Side-chain replacements in a nanobody designed against a histidine phosphatase family protein

The starting design is a 122-residue nanobody (VHH) that finds no well-defined position on its target when the two are modelled together. The target is a histidine phosphatase family protein from Rhodospirillales, possibly a single domain of it. The structures and binding effects described here all come from computation, and none has been measured.

Target sequence: MIPPIPFHFVRHGETDWNKTGRMQGRRDIALNATGEAQAEKLRPHIGGHGFRTIAASPLSRARRTAEILNRDLKLPLHLFDELQEFDVGPYEGSEARDWFLDWRLGQPVAGVESFADFATRIRSAMQQVLALPGPVLVVAHGGVVWALEHLMGLPVETDLANTTLAHFRPTPDTAPRWRIDVLETRA

Starting design: QVQLQESGGGLVQAGGSLRLSCAVSGSILSLSNMDWYRQAPGKQRELVASLFFLGFTDYADSVKGRFTITRDNAKNTVYLQMNSLKPEDTAVYYCHALRGSLRGLGGAEEYWGQGTQVTVSS

The predicted pose of the binder on its target:
Amino acid sequence: MIPPIPFHFVRHGETDWNKTGRMQGRRDIALNATGEAQAEKLRPHIGGHGFRTIAASPLSRARRTAEILNRDLKLPLHLFDELQEFDVGPYEGSEARDWFLDWRLGQPVAGVESFADFATRIRSAMQQVLALPGPVLVVAHGGVVWALEHLMGLPVETDLANTTLAHFRPTPDTAPRWRIDVLETRA
Amino acid sequence: QVQLQESGGGLVQAGGSLRLSCAVSGSILSLSNMDWYRQAPGKQRELVASLFFLGFTDYADSVKGRFTITRDNAKNTVYLQMNSLKPEDTAVYYCHALRGSLRGLGGAEEYWGQGTQVTVSS
Repeated sequence: MIPPIPFHFVRHGETDWNKTGRMQGRRDIALNATGEAQAEKLRPHIGGHGFRTIAASPLSRARRTAEILNRDLKLPLHLFDELQEFDVGPYEGSEARDWFLDWRLGQPVAGVESFADFATRIRSAMQQVLALPGPVLVVAHGGVVWALEHLMGLPVETDLANTTLAHFRPTPDTAPRWRIDVLETRA
Repeated sequence: QVQLQESGGGLVQAGGSLRLSCAVSGSILSLSNMDWYRQAPGKQRELVASLFFLGFTDYADSVKGRFTITRDNAKNTVYLQMNSLKPEDTAVYYCHALRGSLRGLGGAEEYWGQGTQVTVSS
């Protein structure tokens, strides 16, 4: 499963499609000016965690967020194709989200990457990411948090805001065996 | 409406095997994460095994390789196969379900069984 190694996670900064509520999936929509400013505001708060490696989705919104956060730290930055957002298929650019609820419960949606397949590739990616020198900062997408929650046996419920820092830590002596702490971010 | 009923506990000698069953009333098993927990006298309740509704499994280190969680959706039942039992496995075993009820609509639904005693004698 997910190796019991703590890590931090940042959802990429805002894009124009975030601002208008349009689903992006695998479409490579860049950060907007707000998204770049969000990453710049977070940047001075990243250094206190002792990160040794950054792992990111290759989609430009995540990669650029990671590059901004890494500007002064100059850590190794590794891109993982399998950290990309779930493929929303025919819903790219759409605002229609009424299927999200059923989809997160594992029900198929035509043309959309299944939650099971998405979680499977996120698990594979995290096994590689957590083999890197840690502590690791992961920069990726909102759907990746849902996959992580499922893989950790947590309720699939966190809607992480853009450029918000979260701390994922194993709690091997308790139930559930993982905890997510959403940390302060600058709006 | 949802109830969890454990069965299959009892006394067994060290090195023996036992299979616990958790009968789930209601038609939610295929959409729930299912867990087995245990609590020994004077200890905190601990997670033993998980079966996530997408099919992934996870185990406590103390039982890995000895215990196997499975489910039968047609029978609405989850099983814990416990092999190579040790006196340290003596505990009350609880079935637990976490249903993702969606989350823009409210919190997760959590259910516990009443427990079944497993005693491993040496």

Residues are numbered sequentially along each chain, without an antibody numbering scheme. Each candidate is made from the best design so far and compared with it.

The first candidate changes binder leucine 54 to glutamine in CDR2, where the leucine has no assignable contacts. After this replacement, the binder is predicted to bind more loosely. The complex remains poorly defined, so contacts offer no explanation, and Leu54 stays.

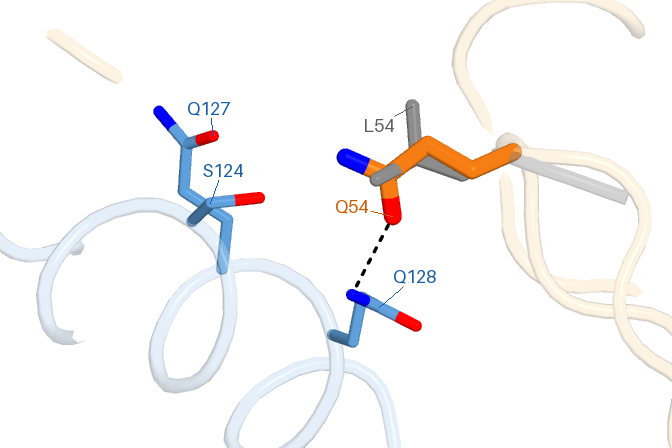
Leucine 54 to glutamine near target Ser124, Gln127 and Gln128, with the old binder overlaid on the new pose, the old side chain in gray, the new one in orange and target residues in blue. Throughout, dashed lines are the polar contacts of just the one model drawn; the description keeps to bonds found in a majority of the models.

Binder arginine 103 to tryptophan alters a CDR3 residue that also has no established partner. Evaluated for its effect on binding, the replacement is predicted to be unfavorable. The binder still has no reliable placement from which to read a cause, and the starting design is kept.

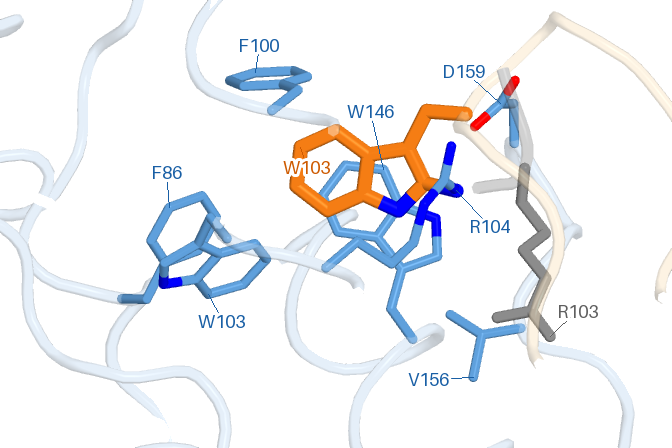
Arginine 103 to tryptophan, with the old binder overlaid on the new pose, near target Phe100, Trp103, Arg104 and Trp146.

The next candidate combines leucine 102 to tyrosine with arginine 103 to proline, at adjacent CDR3 positions without defined contacts. Against the starting design, the pair is predicted to make a far better binder. A definite binding mode appears, with Tyr102 resting on target Leu101 and Leu105, and Pro103 on Leu101. The two rings plausibly cover a hydrophobic patch on this helix, and proline may also stiffen the loop, although their contributions cannot be separated. Both replacements are carried forward.

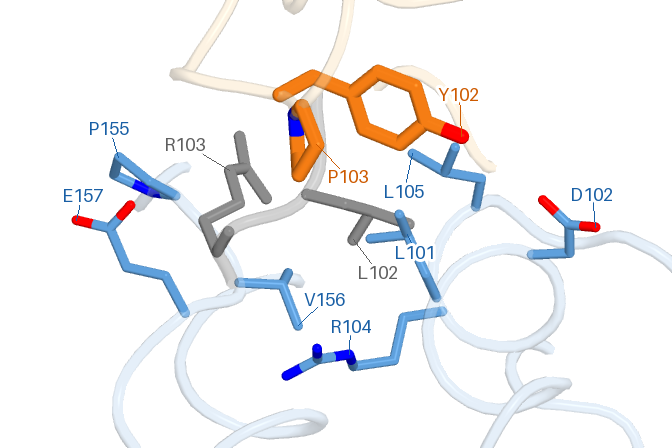
Leucine 102 to tyrosine and arginine 103 to proline, with target Leu101, Asp102, Arg104 and Leu105.

Phenylalanine 52 to threonine shrinks a binder CDR2 side chain that lies against target Met1, His150, Leu151, Met152 and Gly153. When it is tried, binding rises sharply, according to the model. Thr52 touches only His150, but also hydrogen-bonds to it. Binder Asn33 gains packing on target Gly153, and binder Phe56 on Ala116. In the framework, Tyr37 moves its hydrogen bond from the target backbone at Ala175 to Thr174, and Leu47 leaves both residues. A small polar group probably suits the histidine and lets neighboring residues settle, despite touching less surface. Thr52 joins the best design so far.

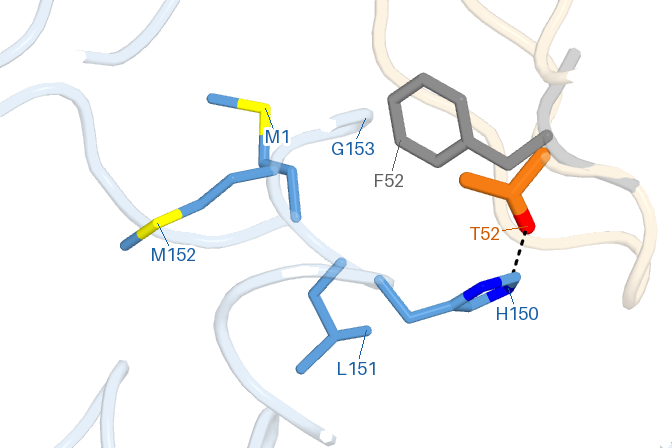
Phenylalanine 52 to threonine, with target Met1, His150, Leu151, Met152 and Gly153.

Consider asparagine 33 to threonine in CDR1 together with leucine 98 to phenylalanine in CDR3. Asn33 touches target Gly153 and hydrogen-bonds to its backbone, while Leu98 contacts target Leu154 and Pro155. Relative to the best design so far, predicted affinity is lowered. Thr33 still meets Gly153 but lacks the hydrogen bond, Phe98 adds Gly153 to the leucine's contacts, and binder Ala108 loses Pro155. Either the missing bond or the larger ring could be responsible, and neither replacement is kept.

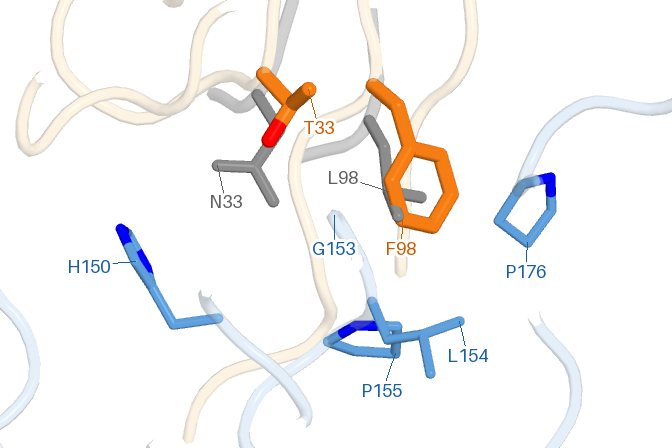
Asparagine 33 to threonine and leucine 98 to phenylalanine, with target Gly153, Leu154 and Pro155.

Asparagine 33 to glycine removes that same binder side chain from its place against target Gly153. The binder bearing this replacement is expected to stick far worse than the best design so far. Gly33 makes no lasting contact, and target Ala116 passes from binder Phe56 to Leu54. Together with the threonine candidate, this suggests that the asparagine amide is a useful partner for the target backbone, though glycine may also loosen CDR1. Asn33 is retained.

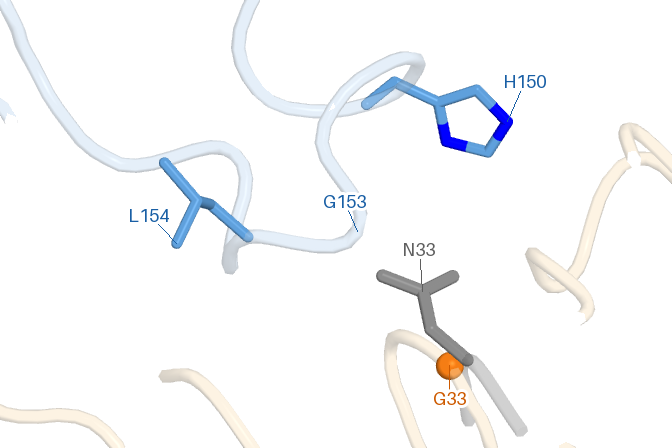
Asparagine 33 to glycine, with target His150, Gly153 and Leu154.

Serine 50 to tryptophan enlarges a binder CDR2 residue that hydrogen-bonds to target Arg177. After this replacement, the binder is expected to hold the target more loosely. Trp50 lies on target Met1 instead. Binder Leu31 and Leu54 pick up target Leu105 and Ala116, respectively, but Asn33 loses its packing on Gly153, Tyr37 its bond to Thr174, and Phe56 its contact with Ala116. The bulky indole seems to disturb the surrounding fit while giving up a polar interaction, and Ser50 stays.

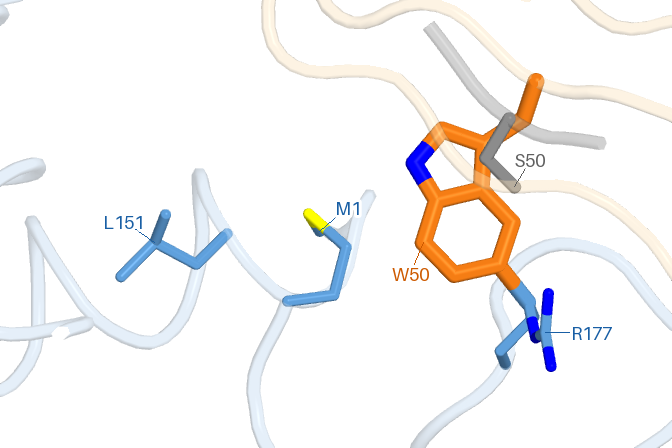
Serine 50 to tryptophan, with target Met1, Leu151 and Arg177.

Glycine 100 to tyrosine adds a side chain where the binder's CDR3 only grazes target Pro155. The computed effect on binding is favorable. Tyr100 lies along target Gly153, Leu154 and Pro155 and hydrogen-bonds to the Gly153 backbone. The binder shifts: Leu47 regains Thr174 and Ala175, Tyr37 bonds to the Ala175 backbone instead of Thr174, and Asn33 and Tyr37 each give up some packing. Tyrosine probably suits this loop by offering a ring for its nonpolar surface and a hydroxyl for its backbone. The replacement is carried forward.

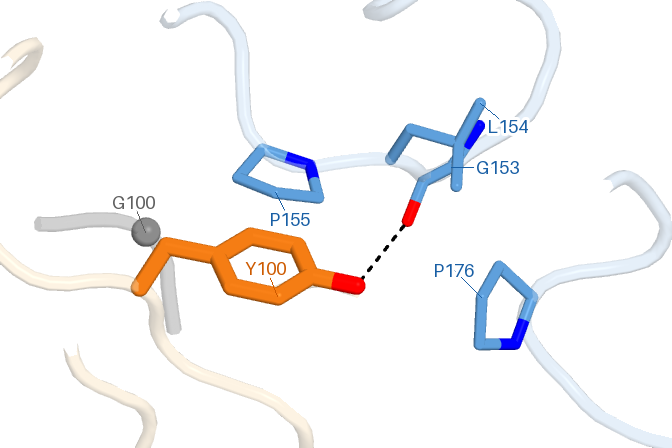
Glycine 100 to tyrosine, with target Gly153, Leu154, Pro155 and Pro176.

Another candidate pairs threonine 52 to phenylalanine with tyrosine 100 to arginine. The outgoing binder residues touch and hydrogen-bond to target His150 and Gly153, respectively. Against the best design so far, the pair is predicted to leave a far poorer binder. The model can no longer place it with confidence, perhaps because both polar anchors go at once. The loss cannot be divided between the replacements, and both are discarded.

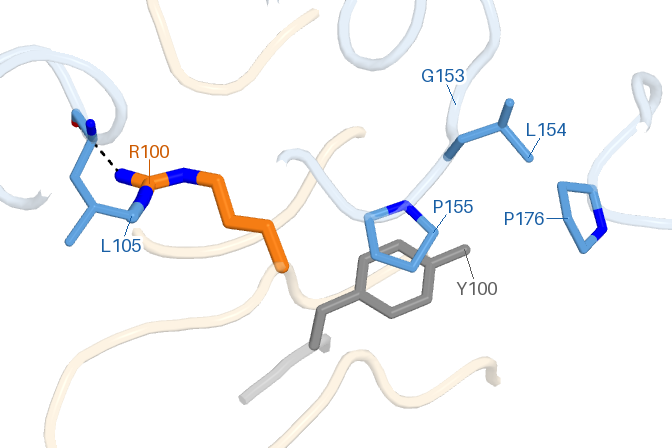
Tyrosine 100 to arginine, with target Leu105, Gly153, Leu154 and Pro155.

Tyrosine 100 to leucine puts an aliphatic side chain in place of the binder ring lying along target Gly153 to Pro155. With this tried, modelled binding drops steeply. Leu100 contacts target Leu105 instead, with no hydrogen bond. Binder Leu98 picks up Leu154, and Tyr37 and His96 pack against Ala175, but Tyr37 loses its backbone bond and Leu47 leaves Thr174 and Ala175. Hydrophobic character alone appears insufficient at position 100, and the tyrosine stays.

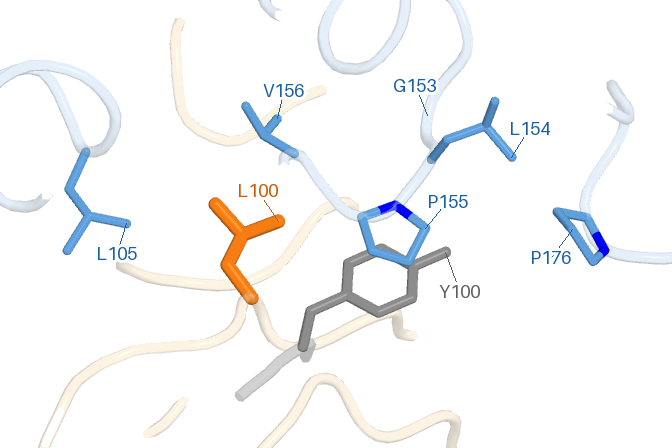
Tyrosine 100 to leucine, with target Leu105, Gly153, Leu154 and Pro155.

Consider next phenylalanine 53 to tyrosine in CDR2 with glycine 104 to tyrosine in CDR3. Binder Phe53 sits against target Leu105 and His150, and Gly104 brushes target Glu157. Predicted affinity is greatly lowered relative to the best design so far. Tyr53 keeps the old contacts and reaches target Arg104, bonding to its backbone, while Tyr104 touches Leu101. Binder Tyr100 also gains a bond to the Leu154 backbone, but Asn33 loses its bond to Gly153, and Leu47 leaves Thr174 and Ala175. The new contacts may come at the expense of more valuable ones, though neither replacement can be singled out. Both are dropped.

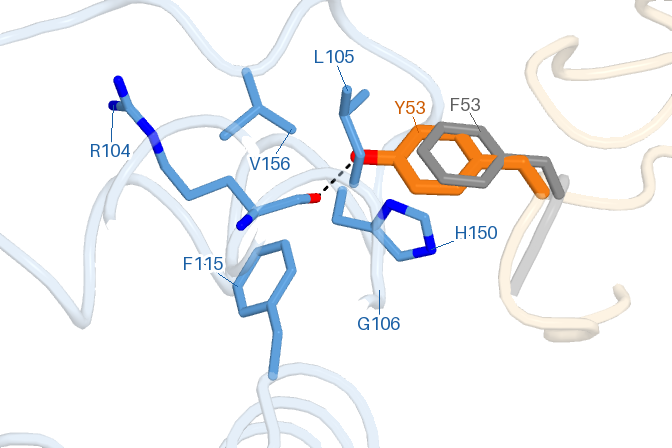
Phenylalanine 53 to tyrosine, with target Arg104, Leu105, Phe115 and His150.

Aspartate 58 to tyrosine changes a binder CDR2 residue that touches target Met1 and Arg177 and forms a salt bridge with the arginine. The binder bearing it is predicted to stick much less well than the best design so far. Tyr58 touches both residues but cannot pair charges. Although binder Tyr100 gains a bond to the Leu154 backbone, Tyr37 loses its bond to Ala175, and Leu47 its packing on Thr174 and Ala175. The salt bridge probably helps secure this end of the interface, and Asp58 is retained.

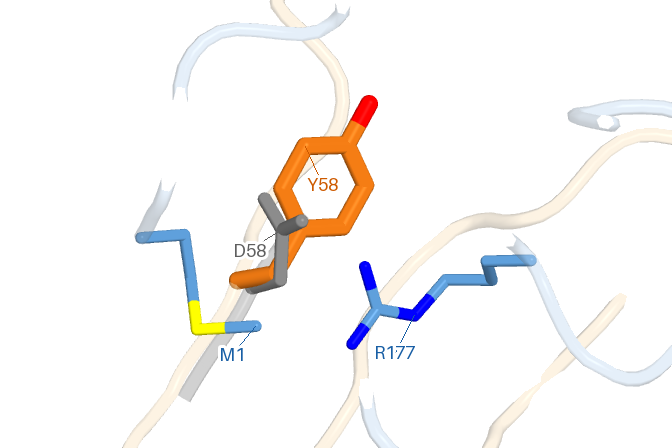
Aspartate 58 to tyrosine, with target Met1 and Arg177.

Tyrosine 100 to alanine trims the binder side chain that covers target Gly153 to Pro155 down to a methyl group. After this replacement, predicted binding is looser. Ala100 only skims target Leu105, and the binder shifts, with Tyr37 bonding to Thr174 again and Leu47 leaving Thr174 and Ala175. The arrangement resembles that of the earlier glycine design, presumably because neither residue can engage the loop as tyrosine does. Tyr100 stays.

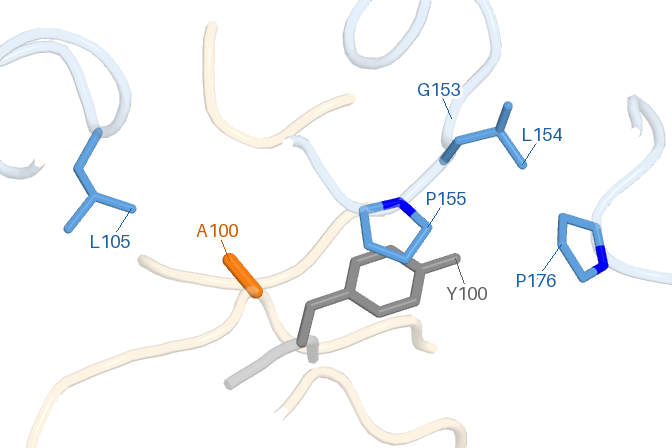
Tyrosine 100 to alanine, with target Leu105, Gly153, Leu154 and Pro155.

Tyrosine 100 to arginine, now on its own, puts a positive charge where the binder meets target Gly153, Leu154 and Pro155. The predicted effect on binding is strongly unfavorable. Arg100 leaves that loop for target Leu105 and comes close to target Arg104, while binder Tyr37 displaces Leu47 as a packing partner of Ala175. Repulsion between the arginines may add to the loss of the tyrosine's interactions. The replacement is not kept.

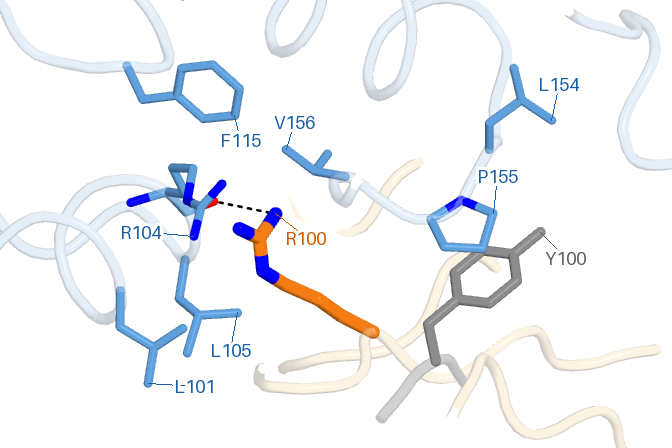
Tyrosine 100 to arginine, with target Leu101, Arg104, Leu105 and Pro155.

Tyrosine 100 to phenylalanine removes only the hydroxyl from the binder residue that bonds to target Gly153 and lies on Leu154 and Pro155. Against the best design so far, it is predicted to leave a much poorer binder. Phe100 still covers Leu154 and Pro155 but loses Gly153, and binder Asn33 loses its bond to Gly153 as well. The hydroxyl thus appears central, consistent with every alternative at this position faring worse, although the contacts do not explain why alanine costs less than phenylalanine. Tyr100 is retained.

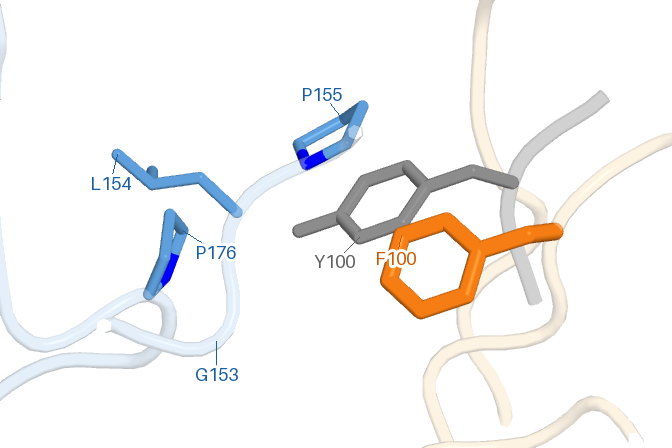
Tyrosine 100 to phenylalanine, with target Gly153, Leu154, Pro155 and Pro176.

The best design overall carries phenylalanine 52 to threonine, glycine 100 to tyrosine, leucine 102 to tyrosine and arginine 103 to proline. It is predicted to bind far better than the starting design, with a well-defined interface.

Final design: QVQLQESGGGLVQAGGSLRLSCAVSGSILSLSNMDWYRQAPGKQRELVASLTFLGFTDYADSVKGRFTITRDNAKNTVYLQMNSLKPEDTAVYYCHALRYSYPGLGGAEEYWGQGTQVTVSS

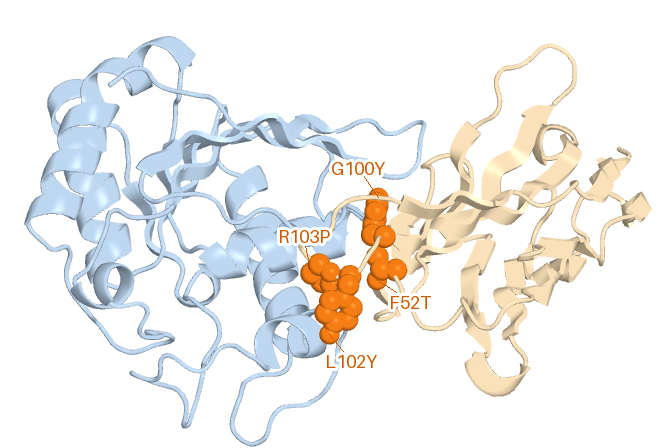
The whole final complex, with the target in pale blue, the binder in pale orange and the side chains that differ from the start as orange spheres.

The predictions favor a binder that combines nonpolar packing with well-placed polar groups. The target's Gly153 backbone is best served by asparagine at binder position 33 and tyrosine at 100, whose ring also covers Leu154 and Pro155. Target His150 suits a small hydrogen-bonding threonine at 52, and Arg177 an acidic aspartate at 58. The helix bearing target Leu101 and Leu105 takes the Tyr102 and Pro103 pair, with Tyr102 also hydrogen-bonding to Asp102. Binder Phe53, Leu54 and Phe56 form a hydrophobic surface around target His150, extending to Leu105, Phe115, Ala119, Thr120, Arg123 and Leu151. In the framework, Tyr37 and Leu47 hold the target loop from Asp173 to Arg177, and Lys64 touches Met1, though none of these three is varied. The predictions disfavor bulky aromatics at 50 and 52, glycine at 33, loss of the charge at 58, and replacements at 100 that remove the hydroxyl or bring positive charge near target Arg104.